# Shaping a minibinder for a cupin domain

Our target was the (S)-ureidoglycine aminohydrolase cupin domain-containing protein.

Target sequence: MNIQDVVDFSQDTTAPERYRPDPAKVLKGDPEQAVYNHYNSPCGQMSAGVWEGEVGQWLVNYTEHEYCEIVQGVSVLRDADGNAKTLRVGDRFVIPAGFKGTWEVLEPCRKIYVVFEQKA

Starting minibinder: NHNFNVKTLEGVKALLESGPDSLSSEEIEEALEHFRERLLNLEVKEGKTEEDEKLYEALAELIREYVEELKKR

The predicted pose of the binder on its target:
């Protein structure tokens, strides 16, 4: 394996996958999302890329561990009890598997992600 | 009269059977607000039973049907 096998997000021409959350899970707005998934590990347990989200709020139920870095916009993550964390440019955090609540985009948001899903 | 019973699976199934066609857009939006509140409560509930999961899936279907009707209008 050589330097050309290193995945540089800025040099990758991956087309985004665009989608909306399940309408049943949307609480506010019409939050279209885009995912530029730049890397999948051969085992399928790890992926990395960029997510973009438009203004809105929807239910989330994390079954995977997700590292996040906010690089644009403002979002709010809320747990099942209504406790909130405002997410701003420069914030770095992990949403562990089992987290349930809502994600709200207040200003169009962009985040770098790494997702890990344990298979066994 | 709009009697939106979403506390039981039987209530949600009855609403699915009747559908939203006879409701105004405003009435559909009011119902959706109620349905979404119930769905959130089920989503975050600790120790969900198999009956809770069935209710959740039926309620999610009901919400999709009502949302789709609004989009047609």
């Amino acid at each position: 394996m050589n330097i050309q096998d290193v995945v540089d997000f800025s040099q990758d021409t991956t087309a985004p996958e665009r989608y909306r959350p399940d309408p049943a899970k949307v609480l506010k707005g019409d939050p279209e999302q885009a995912v530029y998934n730049h890397y999948n590990s051969p085992c399928g347990q790890m992926s990395a890329g960029v997510w973009e989200g438009e203004v809105g709020q929807w239910l989330v139920n994390y079954t995977e561990h997700e590292y996040c870095e906010i690089v644009q916009g403002v979002s709010v993550l809320r747990d099942a009890d209504g406790n909130a964390k405002t997410l701003r440019v420069g914030d770095r955090f992990v949403i562990p598997a089992g987290f349930k609540g809502t994600w709200e985009v207040l200003e169009p948001c962009r985040k770098i992600y790494v997702v890990f899903e344990q298979k066994a | 009269n709009h009697n939106f019973n979403v506390k039981t699976l039987e209530g949600v199934k009855a609403l699915l059977e009747s559908g939203p066609d006879s409701l105004s857009s405003e009435e559909i939006e009011e119902a959706l607000e109620h349905f979404r509140e119930r769905l959130l409560n089920l989503e975050v509930k600790e120790g969900k039973t198999e009956e809770d999961e069935k209710l959740y899936e039926a309620l999610a279907e009901l919400i999709r049907e009502y949302v789709e009707e609004l989009k047609k209008r």

Every structure here, and the effect of every sequence change, was inferred by computation rather than measured.

## Step 1

We began with one replacement in the binder's second helix, E to F at position 43. The starting design had no reliable placement on the target, so the glutamate had no contacts we could assign.

The variant was predicted to associate with the target far more readily, and it became the best design so far. F43 lay against target L59, V60 and N61 and made a backbone hydrogen bond to target K100. An aromatic ring probably buried this partly nonpolar patch better than a charged carboxylate could.

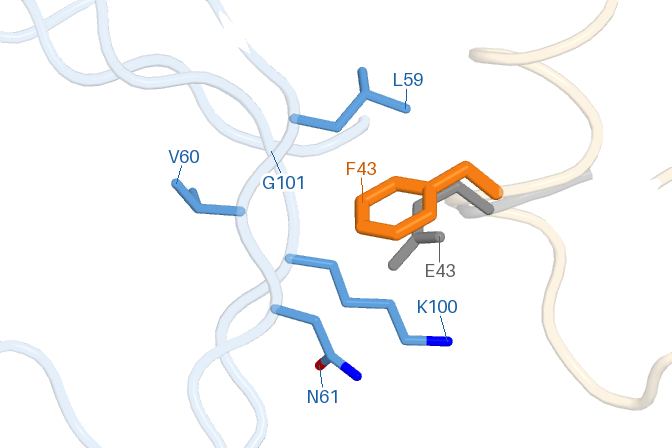
E to F at position 43 beside target L59, V60, N61, K100 and G101, with the old side chain gray, the new one orange and target residues blue. These views use one predicted model apiece and draw its polar contacts as dashes; the text goes by what most predictions agree on, which may be fewer bonds.

## Step 2

Next came F to T at position 43, K to Y at position 48 and A to D at position 60. F43 held the patch we just met, the loop residue K48 sat near the similarly charged target K100, and A60, in the third helix, grazed target A24.

Together these appeared to impair predicted binding severely, and none was kept. The binder no longer had a dependable placement. Losing the ring was a likely cause, though the other replacements may have contributed.

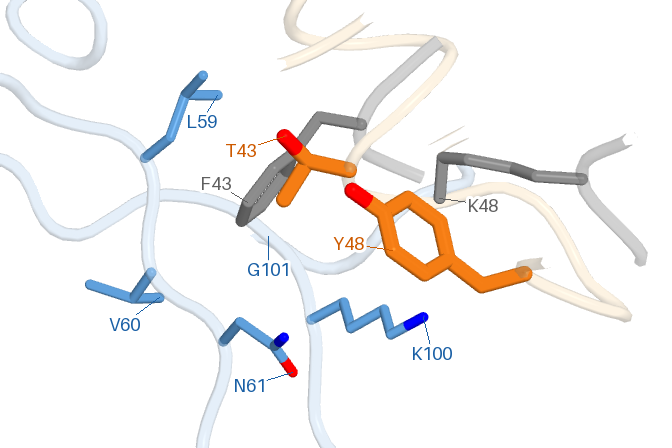
F to T at position 43 and K to Y at position 48, with target L59, V60, N61, K100 and G101.

## Step 3

Two side chains in the second helix were shortened: E to D at position 33 and L to V at position 39. E33 had no lasting contact, while L39 brushed target A24 and L59.

The variant showed better predicted binding, and both replacements were carried forward. D33 stayed clear of the target and V39 brushed the same residues, so the contacts did not explain the gain.

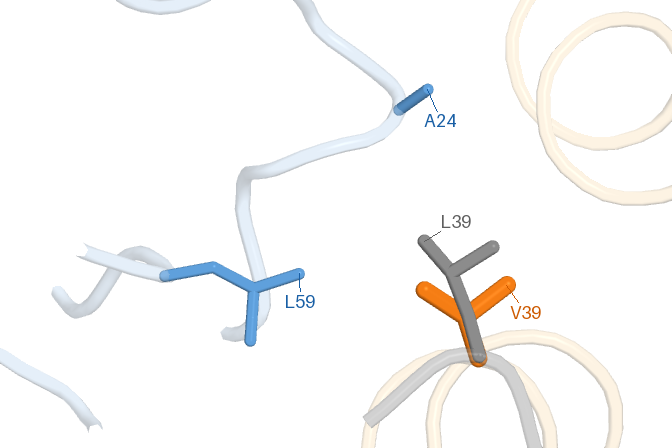
L to V at position 39, with target A24 and L59.

## Step 4

Here we had N to S at position 5 and D to E at position 21, both in loops, with G to Q at position 11 in the first helix. None of the original residues steadily touched the target.

The variant's predicted binding roughly paralleled that of the best design so far, which we retained. The new residues made no steady contact either, presumably why they mattered little.

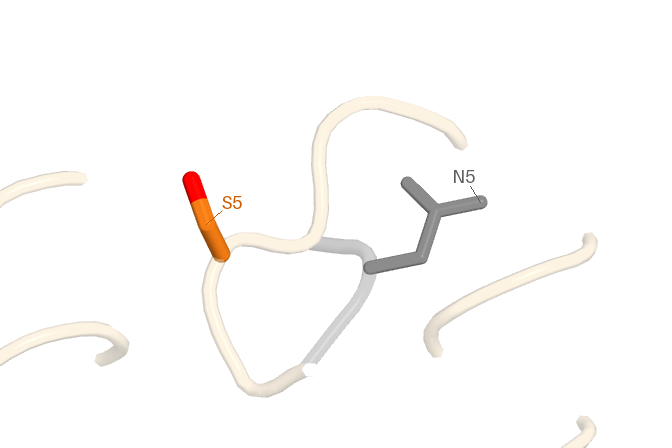
N to S at position 5, with the old binder laid onto the new pose and no target residue close enough to draw.

## Step 5

Back in the second helix, we tried R to V at position 36. The arginine had hydrogen-bonded to the backbone of target V26 and rested against target L27.

This variant was predicted to associate far less readily, so R36 stayed. Valine still touched target L27, but the hydrogen bond disappeared and the binder shifted. Binder V39 and L40 gained contacts, while F43 lost its bond to target K100 and binder I63 left target A24. The arginine's long, polar reach probably helped set the binder's position.

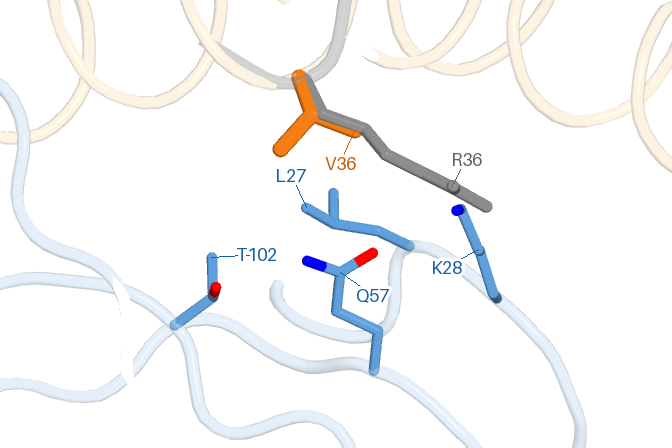
R to V at position 36, with target L27, K28, Q57 and T102 and the old binder laid onto the new pose.

## Step 6

This step combined N to E at position 41, D to E at position 52 and A to G at position 60. The first two had no steady partner on the target, and A60 only skimmed target A24.

The set appeared to improve predicted binding, and all three joined the best design so far. The glutamates made no steady contact, and G60 still skimmed target A24. Elsewhere, binder L40 moved from target L59 to L27, and F43 gained target G101. Removing a methyl group may have let the helices settle differently, but no single replacement could be credited.

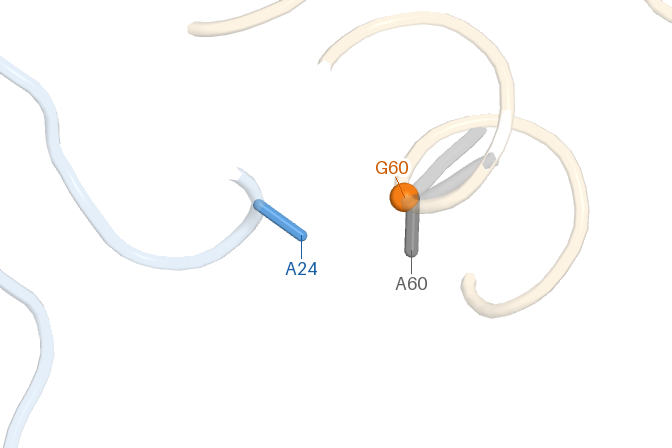
A to G at position 60, with target A24.

## Step 7

We then took K to E at position 48 with G to I at position 60. K48 had been close to the positive charge of target K100, and G60 just reached target A24.

The variant showed much poorer predicted binding and was set aside. E48 found no steady partner. I60 pressed on target A24, while binder R64 lost that residue and binder V67 lost target P23. The isoleucine may have propped the third helix away, though its effect was not separated from the charge reversal.

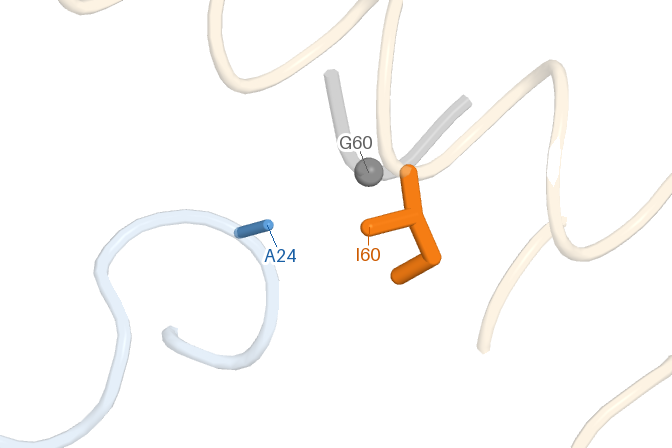
G to I at position 60, with target A24.

## Step 8

Then came a lone replacement in the second helix, L to Q at position 40. The leucine had rested on target L27.

In the prediction, this variant's binding underperformed that of the best design so far, and we kept L40. Glutamine lay against target L59 instead, while binder F43 lost target G101 and binder V67 lost target P23. A polar amide was probably a poorer partner for the hydrocarbon side chain of target L27.

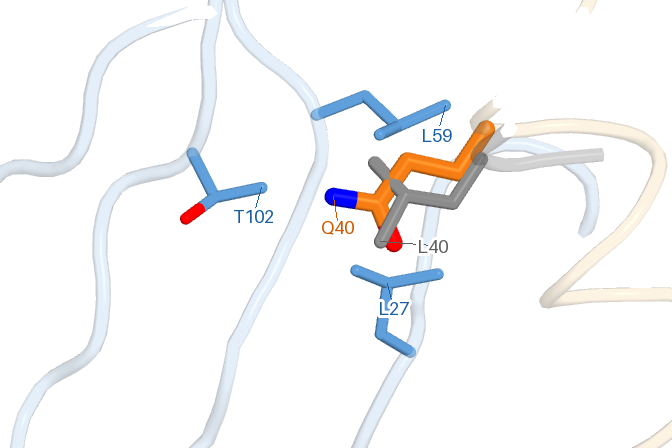
L to Q at position 40, with target L27, L59 and T102.

## Step 9

We turned to a binder loop for S to G at position 22. The serine had no regular contact with the target.

The variant was predicted to associate about as readily as the best design so far, and it was not adopted. Glycine made no steady contact either, suggesting that this side chain contributed little to the interface.

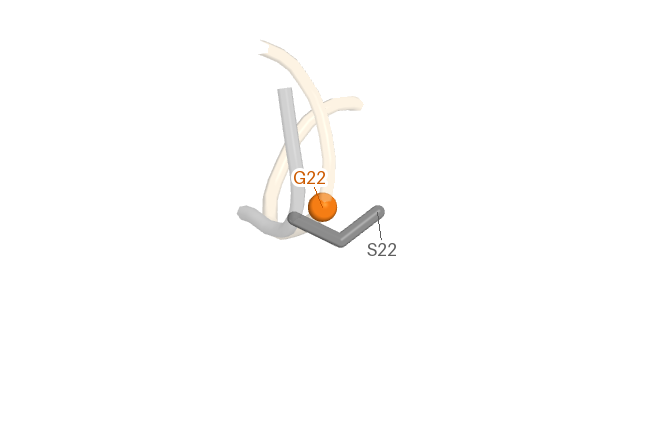
S to G at position 22, with no target residue close enough to draw.

## Step 10

Two arginines changed together: R to M at position 36 and R to W at position 64. R36 had touched target L27 and bonded to the backbone of target V26. R64, in the third helix, had formed a salt bridge with target D22 and leaned on target A24.

The pair appeared to weaken predicted binding greatly, so both arginines stayed. M36 still touched target L27 and W64 met target P23, but the binder shifted and F43 lost its backbone hydrogen bond. Nonpolar contact apparently could not substitute for the polar links that were removed.

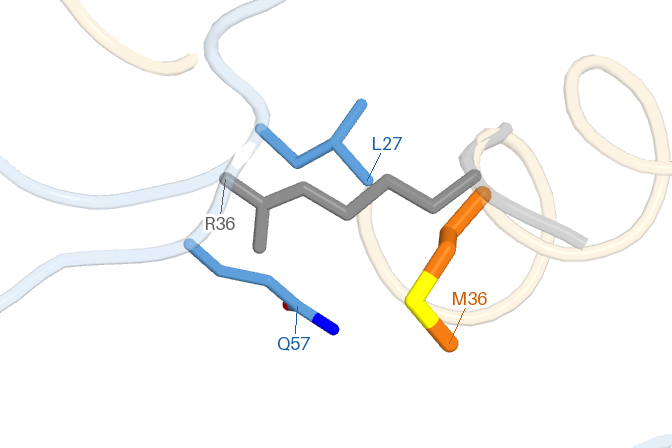
R to M at position 36, with target L27 and Q57 and the old binder laid onto the new pose.

## Step 11

Next were V to I at position 39, I to Y at position 63 and K to H at position 71. V39 had brushed target A24 and L59, I63 had sat against target A24, and K71 had been near the similarly charged target R20.

The variant showed far poorer computed binding and was dropped. No convincing arrangement of the complex emerged. Tyrosine may have been too bulky beside target A24, but with three replacements that remained a guess.

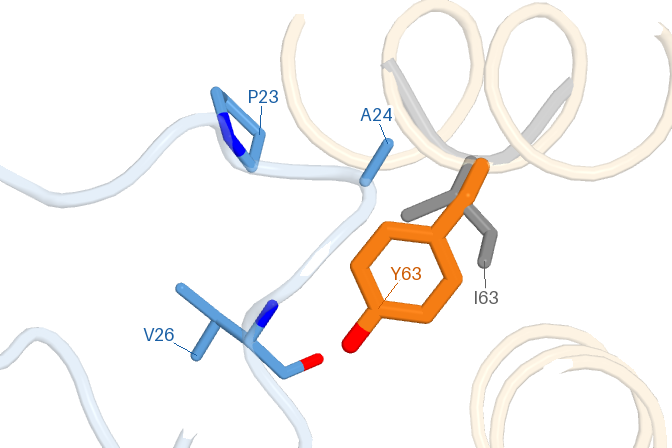
I to Y at position 63, with target P23, A24 and V26 and the variant laid onto the earlier design's pose.

## Step 12

This step paired V to S at position 39 with F to L at position 43. V39 lightly touched target A24 and L59. F43 by now covered target L59, V60, N61, K100 and G101, besides making its backbone hydrogen bond.

The variant's modelled binding fell far short of the best design so far, which stood. Serine kept the light contacts and leucine kept the hydrogen bond, but L43 missed target V60 and G101. Binder L40 also left target L27 for L59 and T102. Leucine probably lacked the ring's breadth, although the serine may have shared the blame.

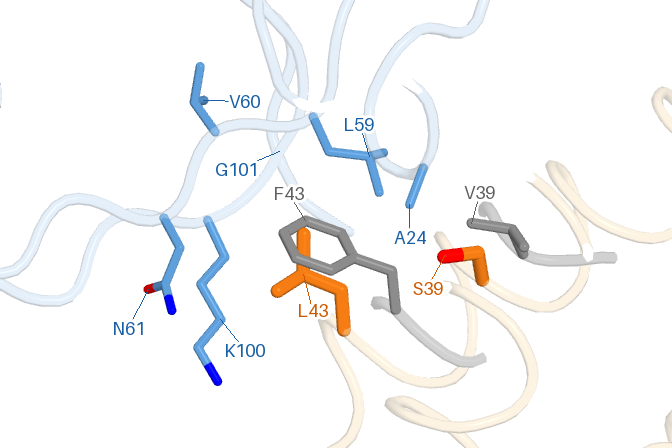
F to L at position 43 and V to S at position 39, with target A24, L59, V60, N61, K100 and G101.

## Step 13

Along the second helix, we tried R to M at position 36, L to Y at position 40 and V to Y at position 44. R36 had engaged target V26 and L27, L40 had shared target L27, and V44 had touched target A80.

This variant was predicted to associate far less readily, and we discarded it. It could not be placed with any certainty. Two tyrosines may have crowded the helix face just as the arginine's hydrogen bond was removed.

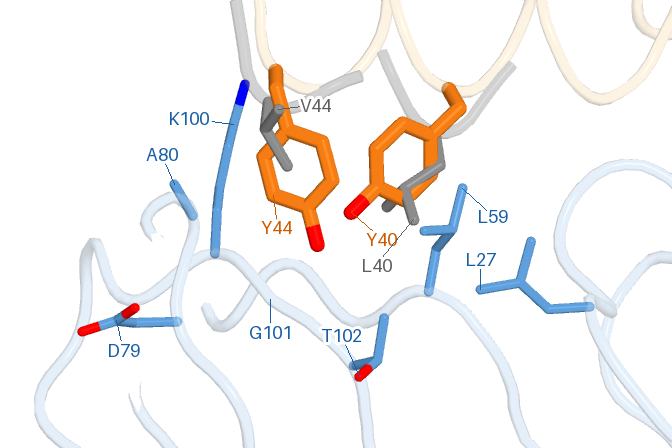
V to Y at position 44 and L to Y at position 40, with target residues including L27, L59 and A80.

## Step 14

Then came V to E at position 39 and F to M at position 43. The valine had skirted target A24 and L59, and the ring had spanned target L59 to N61, K100 and G101.

These replacements appeared to impair modelled binding sharply, and neither was kept. There was no trustworthy pose to inspect. Flexible methionine may have been a poor substitute for a flat ring, and a charge beside nonpolar residues may have added to the cost.

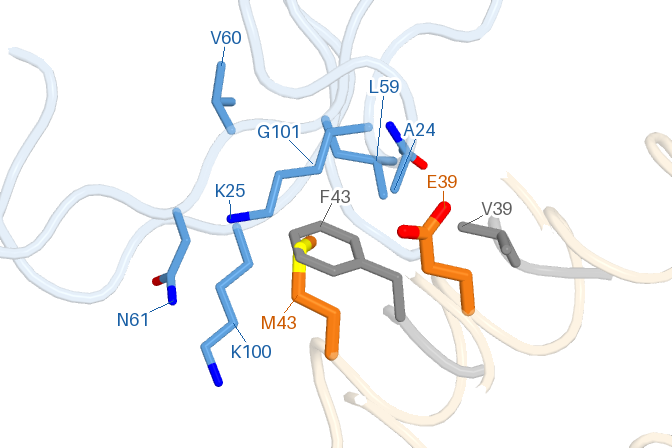
F to M at position 43 and V to E at position 39, with target residues including A24, L59, N61 and K100.

## Step 15

We next looked at V to F at position 39 alone. The valine had made only glancing contact with target A24 and L59.

The variant showed poorer predicted binding, so V39 remained. The ring did settle against both residues, and binder R64 gained target P23. But binder R36 lost its hydrogen bond to target V26, and both R36 and L40 came off target L27. The extra bulk seemed to buy local contact at the expense of more useful interactions nearby.

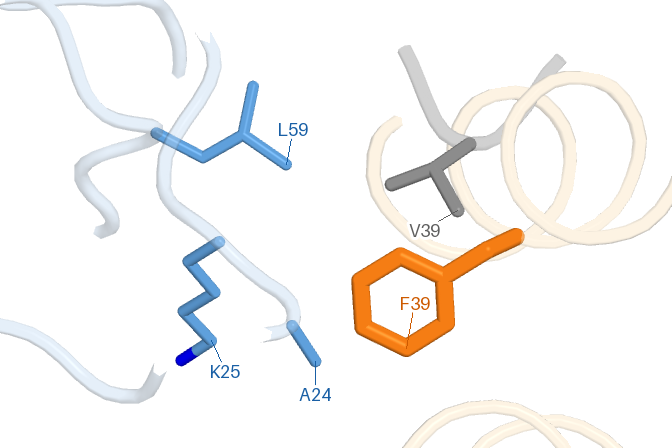
V to F at position 39, with target A24, K25 and L59.

## Step 16

Here the replacements were L to I at position 40, V to K at position 44 and R to Y at position 64. L40 had touched target L27, V44 had touched target A80, and R64 had paired with target D22 while lying on target A24.

The variant's predicted binding greatly underperformed that of the best design so far, and nothing was carried forward. Its position on the target was unresolved. The lost salt bridge, a charge beside target A80 and altered branching at position 40 were all plausible causes.

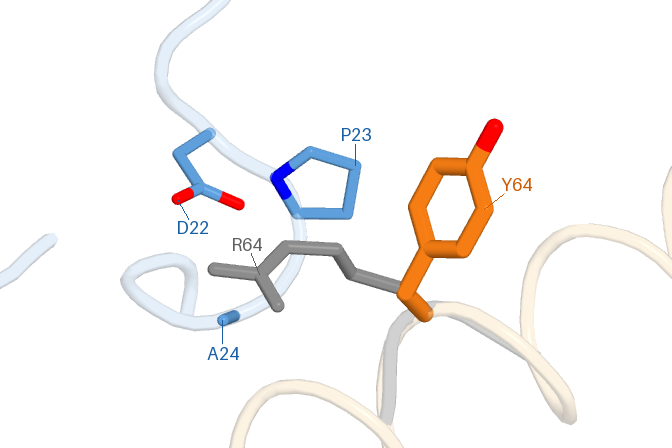
R to Y at position 64, with target D22, P23 and A24 and the variant laid onto the earlier design's pose.

## Step 17

In the first helix, we tried V to A at position 12. The valine had no persistent contact with the target.

The variant was expected to associate about as readily as the best design so far, so V12 stayed. Alanine also remained off the interface, which probably accounted for the similar outcome.

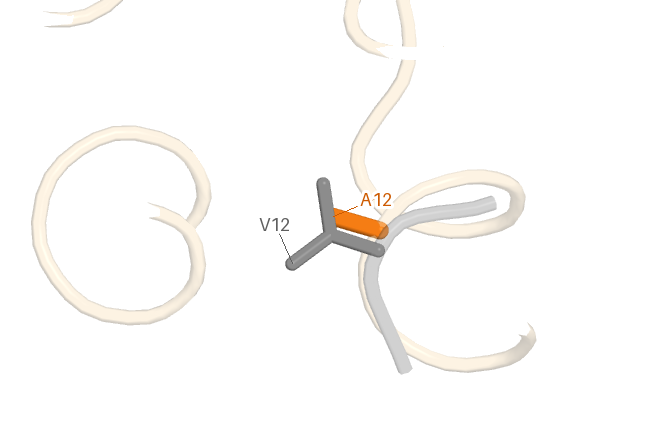
V to A at position 12, with no target residue close enough to draw.

## Step 18

This step joined R to L at position 36, L to Y at position 40 and F to L at position 43. R36 had bonded to target V26 and shared target L27 with L40, while F43 had covered the patch around target L59 and K100.

The combination appeared to damage predicted binding heavily and was rejected. No reliable complex emerged, perhaps because the hold on both patches was disturbed at once.

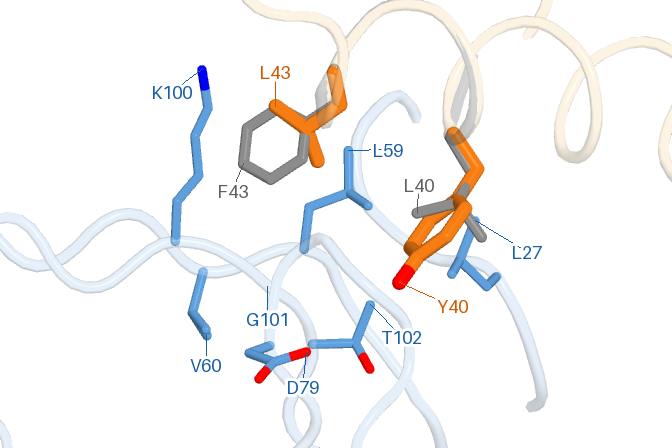
L to Y at position 40 and F to L at position 43, laid onto the earlier design's pose, with target residues including L27, L59 and K100.

## Step 19

We then tried F to E at position 43, V to Y at position 44 and R to V at position 64. F43 had occupied its patch around target L59, V44 had met target A80, and R64 had engaged target D22 and A24.

The variant showed far poorer predicted binding and was not kept. Like the starting design, which also carried E43, it had no dependable placement. Losing both the ring and the salt bridge was a likely explanation, though the tyrosine's part was unknown.

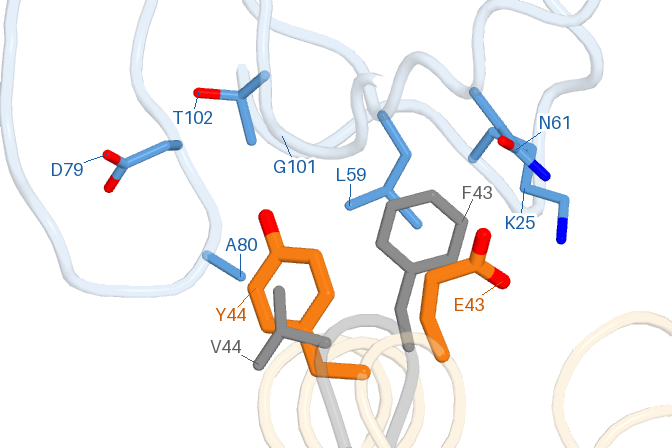
F to E at position 43 and V to Y at position 44, with target residues including L59, N61, A80 and G101.

## The resulting design

The overall best was the design from step 6, which had a confidently modelled interface and was predicted to bind far better than the start. It carried E to F at position 43, E to D at position 33, L to V at position 39, N to E at position 41, D to E at position 52 and A to G at position 60.

Final sequence: NHNFNVKTLEGVKALLESGPDSLSSEEIEEALDHFRERVLELFVKEGKTEEEEKLYEALGELIREYVEELKKR

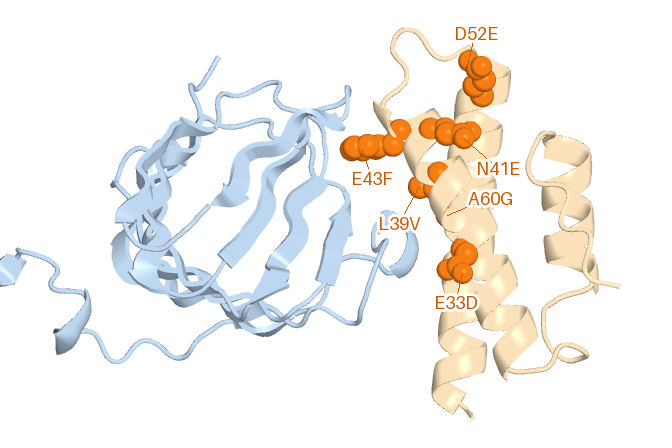
The whole final complex, with the target pale blue, the binder pale orange and side chains that differ from the start as orange spheres.

## What this target wanted from a binder

Above all, the predictions favored phenylalanine at binder position 43, spread over target L59, V60, N61, K100 and G101. They also favored arginine at 36, reaching the backbone of target V26, and leucine at 40, against target L27. Each preference was supported by a replacement made on its own.

Around that core, binder V44 met target A80, I63 met target A24, V67 met target P23, and R64 formed a salt bridge with target D22. This suggested modest aliphatic side chains and a well-placed positive charge, although positions 44, 63 and 64 changed only in combinations and 67 never changed. The best design also kept compact residues near target A24, with valine at 39 and glycine at 60.

The predictions disfavored giving up the ring at 43 or the hydrogen bond at 36, a polar amide at 40, and an aromatic ring at 39. Combinations adding bulk at 44, 60 or 63 fared poorly too, as did those that removed the like charges at 48 or 71. More contact at one position did not raise predicted binding when it cost the binder its hold elsewhere.